Target: cytochrome c from Gammaproteobacteria, possibly one domain of the full protein: MKRQTALSCAAVLFAVTAVAHGAGEPTPAERAVGYRQSVFHVIAGNFGPMAGMVKGEIPFDAKAFALRAERVAFLSTLPLEGFIPDSRVGKTDAKQEIWDNMDDFKAKMESFQTEAGKLAEAAKTASAIDALKPQFGKVGQACKDCHDKYKED
Starting binder, a nanobody numbered sequentially along its chain: QVQLVESGGGSVQAGGSLRLSCAASGVTKSLFDRGWFRQAPGKQREFVAAIFDFVGFPYYADSVKGRFTITRDNAKNTMYLQMDSLKPEDTAVYYCNASRFGPDGGIENYWGQGTQVTVSS

Folding the sequences together gives this model.
Amino acid sequence: MKRQTALSCAAVLFAVTAVAHGAGEPTPAERAVGYRQSVFHVIAGNFGPMAGMVKGEIPFDAKAFALRAERVAFLSTLPLEGFIPDSRVGKTDAKQEIWDNMDDFKAKMESFQTEAGKLAEAAKTASAIDALKPQFGKVGQACKDCHDKYKED
Amino acid sequence: QVQLVESGGGSVQAGGSLRLSCAASGVTKSLFDRGWFRQAPGKQREFVAAIFDFVGFPYYADSVKGRFTITRDNAKNTMYLQMDSLKPEDTAVYYCNASRFGPDGGIENYWGQGTQVTVSS
């Protein structure tokens, strides 16, 4: 943390100071938390509408589903790099067990990546939602398996 | 194993507002989606709004966009539907819904008992 140039004003008023906000630059650990949370938010922003199509809540759009599945598959490769040592800091739902069991956590992330890749591949040629439901369910199960063990309520 | 209890239904004049609540209990940790459906007399049940539980991402049926807002309070395990600018065609029984992935990747749905919303002209 954190700041800035004082301004002098010849008139009766100074531009204050201080960035009155006292927050400094994020630490590497804080930056890693922000990075992985941002990636998970974008994953969820794509996966949610796909879940809506699978549930029949919104109309199936084969092109939109395929695009989102491809985004999820790519984005799934990114969160691991945000789990650097000692990065359970600030506001995070990540459990300490991630760093205590990193090999298992990596295996679960790899399972998610694998199933997301299979879904993206299936979505390239699917014309109906029923063809995608089984593989979508496997992706959902991979999400659940990791969250059950490694995510705070 | 998941119980959903709606509240907040009632009668209101057209143009008015109501807020529905849905309290969840039981094994709720792995719910991925919660939402609202409605059923008018003699009609098929229809989707209203839902929130993707992992990050709180909301989505809406076209007929309610801009008038209804879905939110959640994770600390209270409660979801809300704020209904503004109500119209007579919003009259229905409103059902809370929640979903989880089952062991085989199928979707398990849970339903509340329903709460009546009546909008008079």

All structures here, and all stated effects on binding, come from a structure prediction model; none has been tested in a laboratory.

## Variant 1: K29R

Problem: In CDR1 of the starting binder, K29 becomes R. Weaker or stronger: the binder with K29R?

Solution: Weaker, by prediction, so the start remains the running best. K29's side chain hydrogen-bonds to the backbone of target D148 and packs against that residue, with target K95 a like charge nearby. R29 lies against target D153 instead. Both side chains are positive, so charge alone doesn't explain the drop, and the contacts don't settle it.

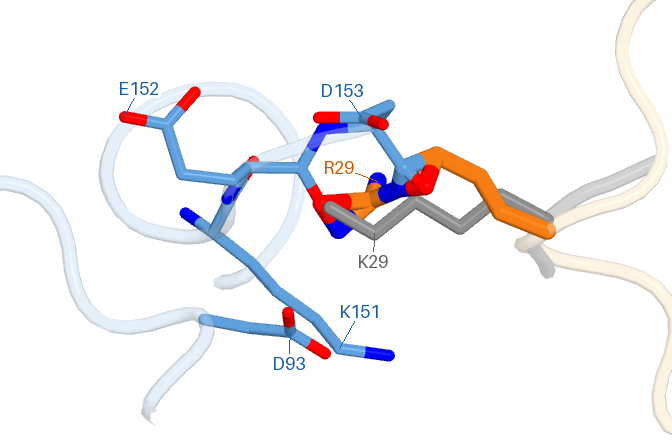
Close-up of K29R with the old binder laid onto the new pose, near target D93, K151, E152 and D153; old side chain gray, new one orange, target residues blue. Dashes in these pictures mark polar contacts in a single prediction; the discussion ignores those that don't recur across predictions.

## Variant 2: F54W

Problem: Suppose F54W, in CDR2, were present. Would this binder become a poorer binder of the target?

Solution: No, a better one is predicted, and F54W joins the running best. F54 has no lasting contact with the target. W54 packs against target F47, C143 and H147. A likely reason is that tryptophan's larger aromatic surface reaches neighbors that phenylalanine leaves uncovered.

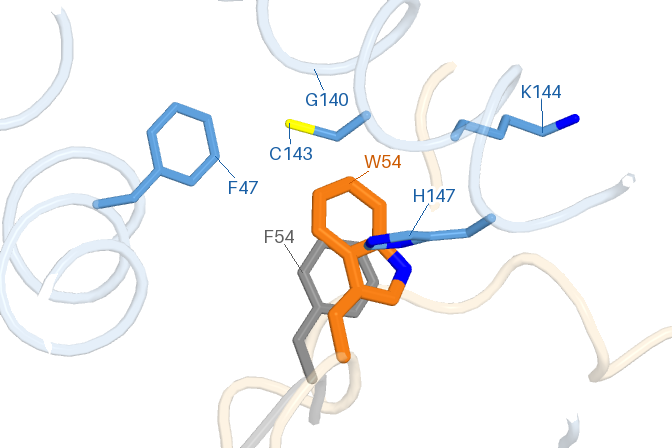
Close-up of F54W, with target F47, G140, C143, K144 and H147.

## Variant 3: G102R

Problem: You are asked to check a CDR3 swap, G102R. Is this version a better binder than the running best?

Solution: No, it's predicted to be a poorer binder, and the swap is dropped. R102 only grazes target Q141, just as G102 does. Around it, the backbone of P103 loses its hydrogen bond to Q141, S30 leaves target K144, and F32 trades target K55 for F47 and A51. F57 does gain target A44. Perhaps the long, charged side chain disturbs its surroundings without earning a firm contact of its own.

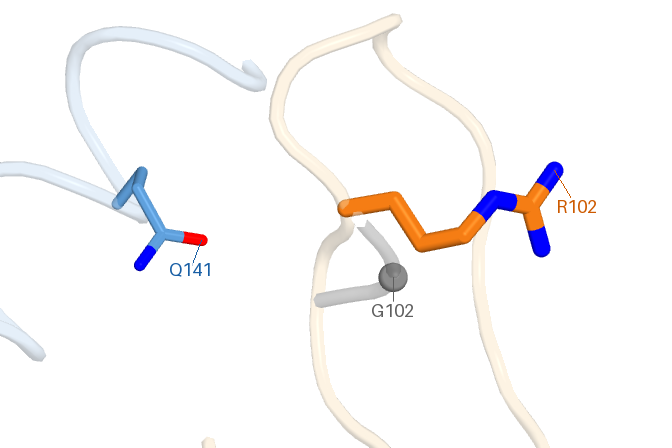
Close-up of G102R, with target Q141.

## Variant 4: F32P

Problem: F32, in CDR1, packs on target K55. Weaker or stronger: the binder with F32P?

Solution: Much weaker, the model predicts, so F32 stays. The variant has no reliable predicted placement, and its new contacts can't be read. Proline lacks the aromatic ring that F32 lays against K55, which may be part of the loss.

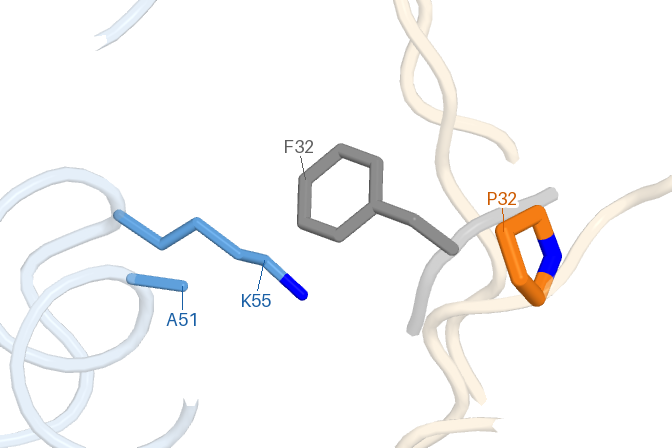
Close-up of F32P, the variant laid onto the earlier design's pose, with target A51 and K55.

## Variant 5: F57Y + Y59H + N97W

Problem: Suppose two CDR2 swaps, F57Y and Y59H, came with N97W in CDR3. Would this binder become a poorer binder of the target?

Solution: Yes, a far poorer one by prediction, and the running best is unchanged. Beforehand, F57 lightly touches target H41, Y59 hydrogen-bonds to target E57, and N97 hydrogen-bonds to target K55. The variant's pose is too uncertain to show what replaces these. N97W puts a bulky aromatic where a small polar group meets a lysine, a possible problem, but the trio can't be separated.

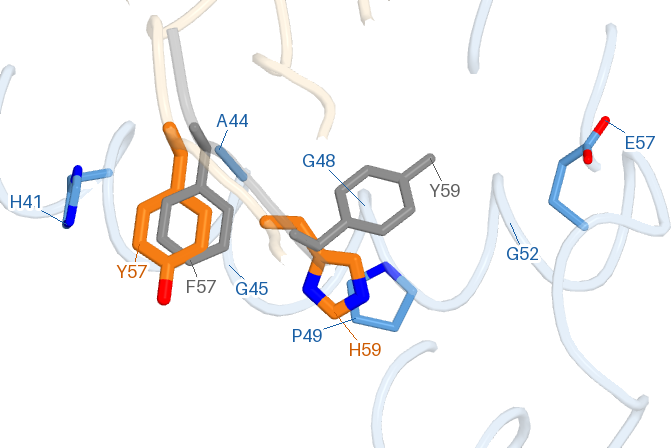
Close-up of Y59H and F57Y, with target H41, A44, G45, G48, P49, G52 and E57.

## Variant 6: V55G + F57T

Problem: Two CDR2 side chains shrink: V55G and F57T. Is this version a better binder than the running best?

Solution: Yes, it's the better binder by prediction, and both swaps are carried forward. V55 packs on target A44 and F57 brushes H41; G55 and T57 hold no lasting contact. The one gain is F32 packing on target A51. These contacts don't explain the improvement, nor does the pair show which swap matters.

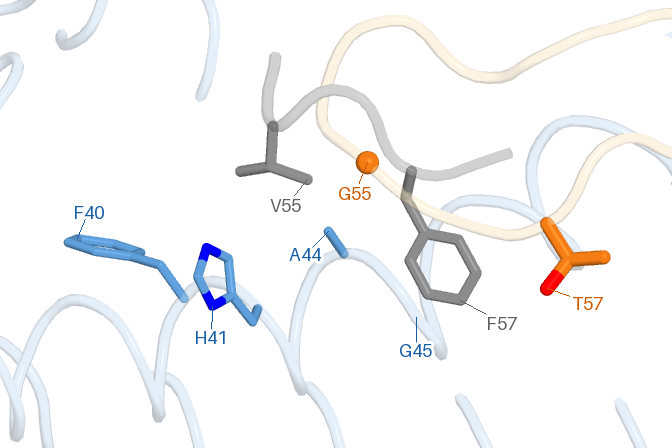
Close-up of V55G and F57T, with target F40, H41, A44 and G45.

## Variant 7: F32I + D33N + F101M

Problem: Weaker or stronger: the binder with F32I and D33N in CDR1 and F101M in CDR3?

Solution: Much weaker, by prediction, and none of the three is kept. In the running best, F32 packs on target A51 and K55. D33 forms a salt bridge with K55 but also sits near the like charge of target E57. F101 packs on target F47, F136, G137 and G140. No dependable pose emerges for the variant. Losing two aromatic rings and a negative charge may all contribute, in unknown shares.

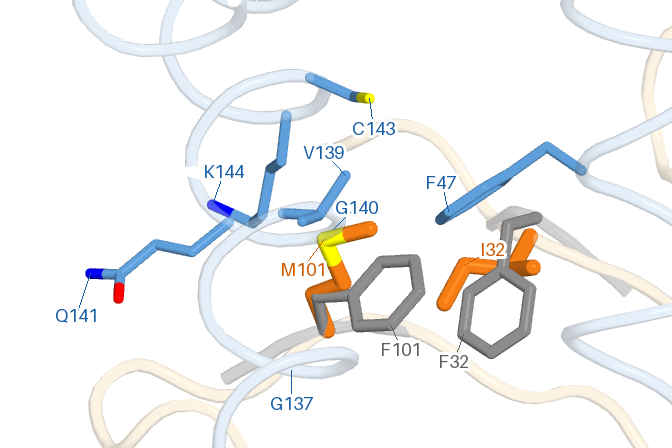
Close-up of F101M and F32I, the variant laid onto the earlier design's pose, with target F47, G137, V139, G140, Q141, C143 and K144.

## Variant 8: A50H + N97W + D104Y

Problem: Suppose A50H, in CDR2, were present with N97W and D104Y, in CDR3. Would this binder become a poorer binder of the target?

Solution: Yes, a far poorer one is expected, so the running best stands. A50 and D104 make only light contact, with target E57 and Q141 respectively, while N97 hydrogen-bonds to target K55. The model can't place the variant convincingly. All three replacements are bulkier, so crowding is plausible, though no single swap can be blamed.

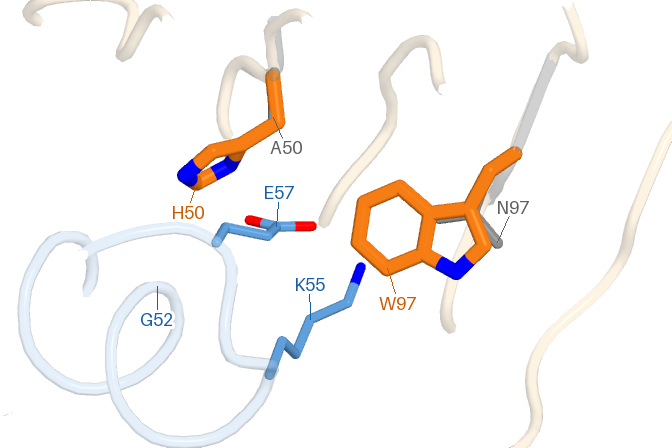
Close-up of N97W and A50H, the variant laid onto the earlier design's pose, with target G52, K55 and E57.

## Variant 9: F32I + Y59L

Problem: You are asked to compare a pair, F32I in CDR1 and Y59L in CDR2, with the running best. Is it the better binder?

Solution: No, it's predicted to be a much poorer binder, and the pair is dropped. F32 packs on target A51 and K55; I32 only skims A51. Y59 packs on target G52, E57 and I58 and hydrogen-bonds to E57; L59 packs on P49 and I58. N97 also loses its hydrogen bond to K55. Leucine's side chain can't hydrogen-bond, which accounts for the lost E57 bond, but the two swaps share the outcome.

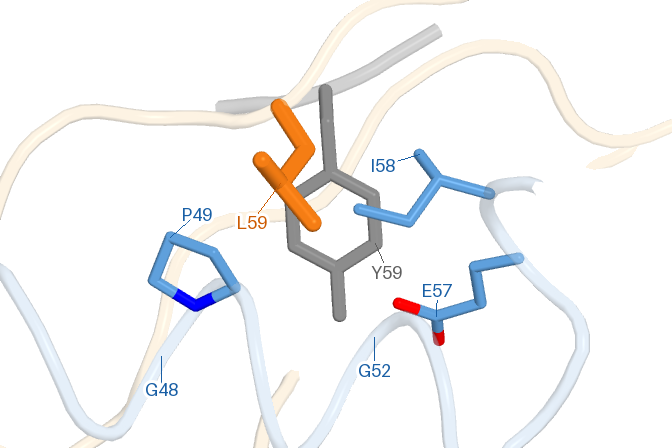
Close-up of Y59L, with target G48, P49, G52, E57 and I58.

## Variant 10: T57F

Problem: The starting residue returns at position 57, now beside G55. Weaker or stronger: the binder with T57F?

Solution: Stronger, the model predicts, and F57 enters the running best. T57 has no lasting contact, whereas F57 packs on target H41, A44 and G45. F37 also gains target E57, while S99 stops packing on K55. The aromatic ring probably suits this largely apolar patch. The running best now differs from variant 2 only by V55G, so that swap appears favorable by itself.

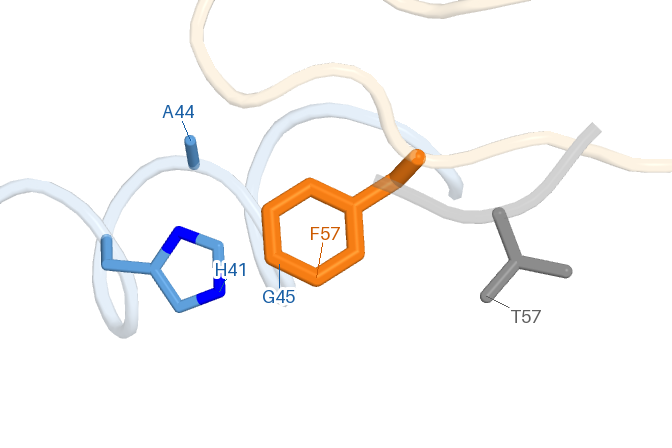
Close-up of T57F, with target H41, A44 and G45.

## Variant 11: K29S + D33Q + Y59H

Problem: Suppose K29S and D33Q, in CDR1, were present with Y59H, in CDR2. Would this binder become a poorer binder of the target?

Solution: No, a better one by prediction, and all three are carried forward. K29 gives up a salt bridge with target D153 and hydrogen bonds to the backbones of D148 and K151; S29 only grazes K144 and D148. D33 loses its salt bridge with K55, but Q33 packs there and hydrogen-bonds to E57. H59 keeps Y59's hydrogen bond to E57. Elsewhere, S30's backbone bonds to D148, W54 bonds to H147, and R100 packs on K144. Removing D33's negative charge from beside E57 may help, but credit belongs to the trio.

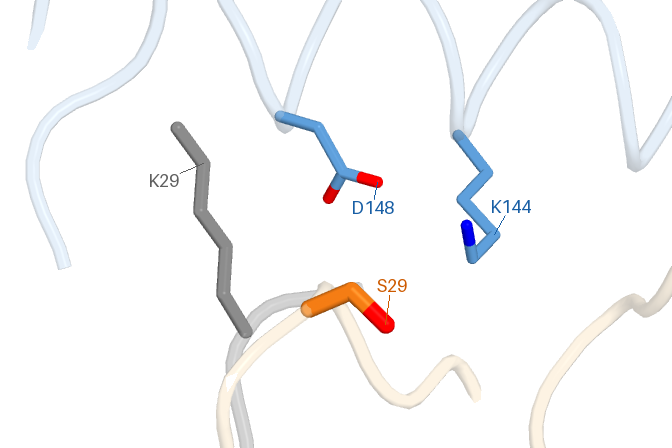
Close-up of K29S with the old binder laid onto the new pose, with target K144 and D148.

## Variant 12: F52L + F57Y + F101L

Problem: Three phenylalanines change: F52L and F57Y in CDR2, F101L in CDR3. Is this version a better binder than the running best?

Solution: No, it's a far poorer binder by prediction, and the phenylalanines stay. F52 packs on target A44, F47, G48 and A51; F57 on H41, A44 and G45; F101 on F47, F136, G137 and G140. The variant yields no trustworthy pose. Less aromatic surface is a plausible cause, but the trio doesn't say where it counts most.

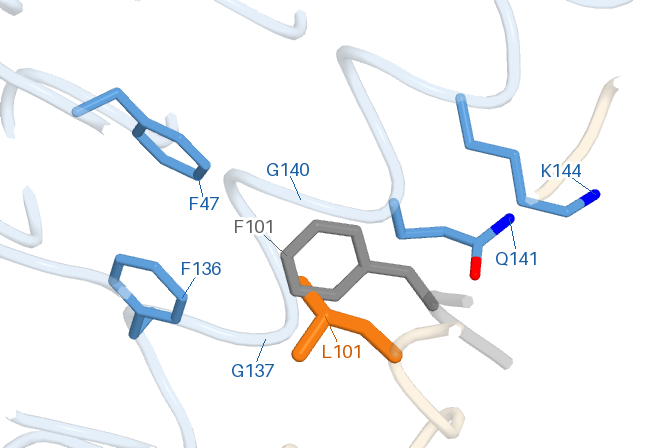
Close-up of F101L, with target F47, F136, G137, G140, Q141 and K144.

## Variant 13: F101T + N109S

Problem: Weaker or stronger: the binder with F101T and N109S, both in CDR3?

Solution: Much weaker, by prediction, so neither is kept. F101 packs on target F47, F136, G137 and G140, and N109 hydrogen-bonds to K55. The variant's placement is unreliable. Threonine is small and partly polar, a poor match for F101's aromatic neighbors, though N109S may share the blame.

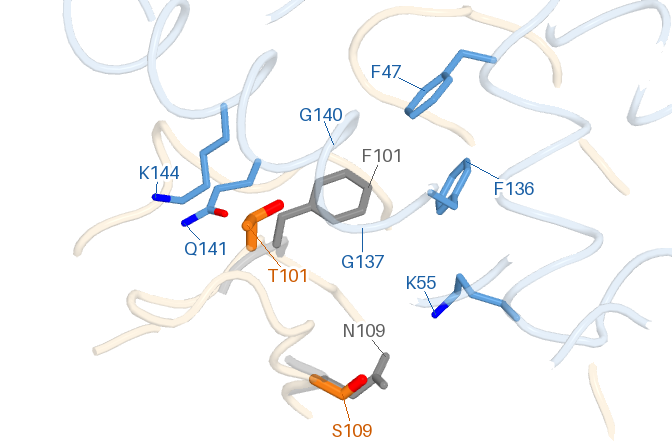
Close-up of F101T and N109S, the variant laid onto the earlier design's pose, with target F47, K55, F136, G137, G140, Q141 and K144.

## Variant 14: F101L

Problem: Suppose F101L were present alone. Would this binder become a poorer binder of the target?

Solution: Yes, a far poorer one is predicted, and F101 remains. This swap isolates the position. Leucine is apolar too, yet the pose is lost, so greasiness alone seems insufficient: the aromatic ring's size and shape probably matter against target F47 and F136.

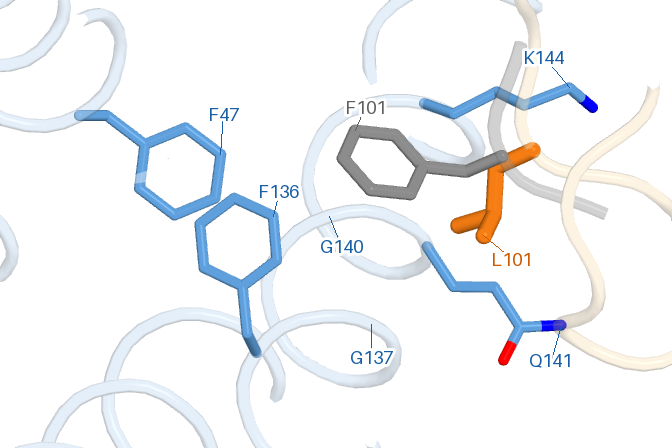
Close-up of F101L, the variant laid onto the earlier design's pose, with target F47, F136, G137, G140, Q141 and K144.

## Variant 15: F52N + H59Y

Problem: You are asked to check two CDR2 swaps, F52N and H59Y. Is this version a better binder than the running best?

Solution: No, it's predicted to be a much poorer binder, and both are dropped. N52 merely skims target A44, F47 and G48, where F52 packs firmly and also covers A51. Y59 swaps the E57 hydrogen bond for one to the backbone of G48. F32 and Q33 leave K55, and S30 loses its bond to D148, despite new packing elsewhere. Polar asparagine probably suits the apolar patch badly, but H59Y is not cleared.

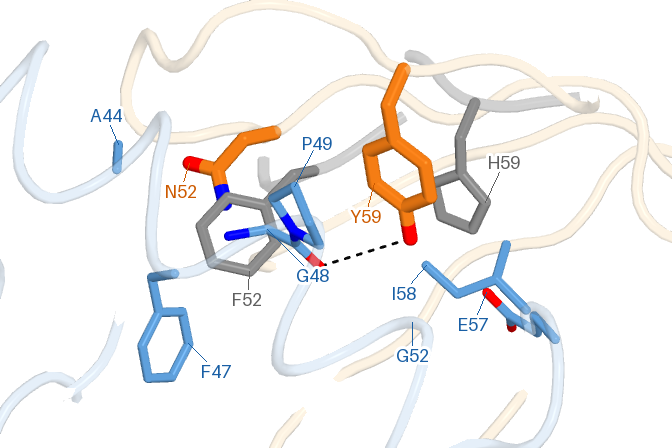
Close-up of H59Y and F52N, with target A44, F47, G48, P49, G52, E57 and I58.

## Variant 16: S29K

Problem: Lysine returns to position 29. Weaker or stronger: the binder with S29K?

Solution: Neither, by prediction; the running best keeps S29. K29 packs on target D148, which S29 only grazes, but F52 loses A51. The opposite charge near D148 brings no visible net benefit.

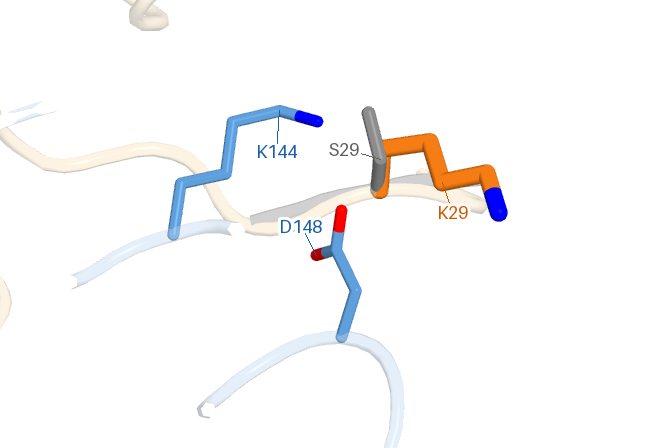
Close-up of S29K, with target K144 and D148.

## Variant 17: N109D

Problem: Suppose N109D, in CDR3, were present. Would this binder become a poorer binder of the target?

Solution: No, about as good as before, the model predicts, and N109 stays. N109's hydrogen bond to target K55 becomes D109's salt bridge with the same lysine. Either partner seems to satisfy it.

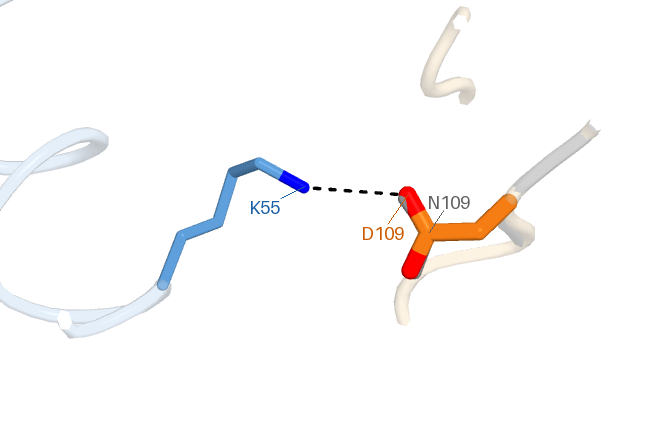
Close-up of N109D, with target K55.

## Variant 18: G55F

Problem: You are asked to check G55F, in CDR2. Is this version a better binder than the running best?

Solution: No, they're predicted to be on par, and G55 is retained. G55 lightly touches target H41 and A44; F55 packs on both and on F40. Meanwhile F101 loses G137, which may offset the gain.

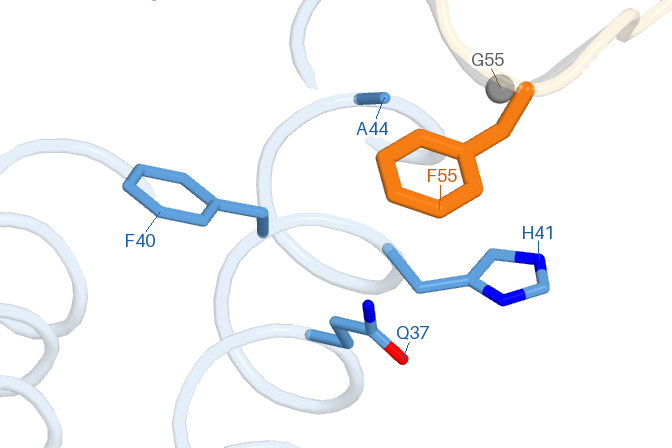
Close-up of G55F, with target Q37, F40, H41 and A44.

## The overall best

The best design carries K29S + D33Q + F54W + V55G + Y59H and is predicted to bind far better than the start: QVQLVESGGGSVQAGGSLRLSCAASGVTSSLFQRGWFRQAPGKQREFVAAIFDWGGFPHYADSVKGRFTITRDNAKNTMYLQMDSLKPEDTAVYYCNASRFGPDGGIENYWGQGTQVTVSS

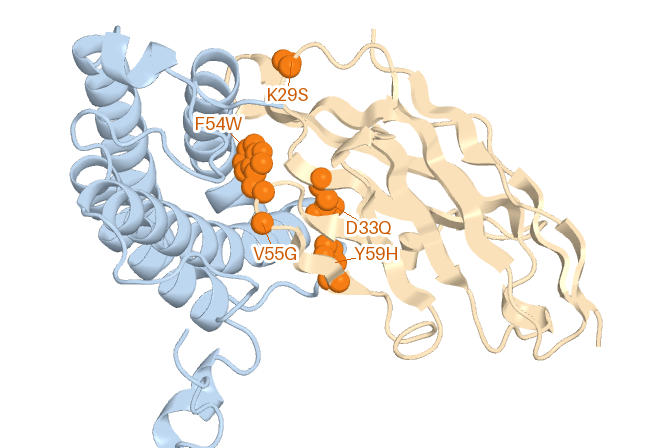
The whole final complex, target pale blue and binder pale orange, with side chains that differ from the start as orange spheres.

## What this target wants from a binder

The predictions favor aromatic side chains against the target's helical patch. F101 is the clearest case: leucine alone ruins the predicted pose, and methionine and threonine fail in combinations. F32 also looks essential, since proline alone fails badly. F52 probably matters too, though its replacements were only tried in company. W54 covers F47, C143 and H147, and F57 is favored over threonine.

Around K55 and E57, polar partners are favored. N109 or D109 serves K55 about equally well. Q33 and H59 both reach E57, but they arrived together with S29, so their separate worth is unknown.

Position 55 favors glycine over valine, with phenylalanine no better than glycine. Position 29 accepts serine or lysine in the final setting; arginine did worse in the starting one.

The predictions advise against arginine at 102 and against trimming the key aromatics. Tryptophan at 97 appears only in failed combinations, so it is suspect rather than condemned.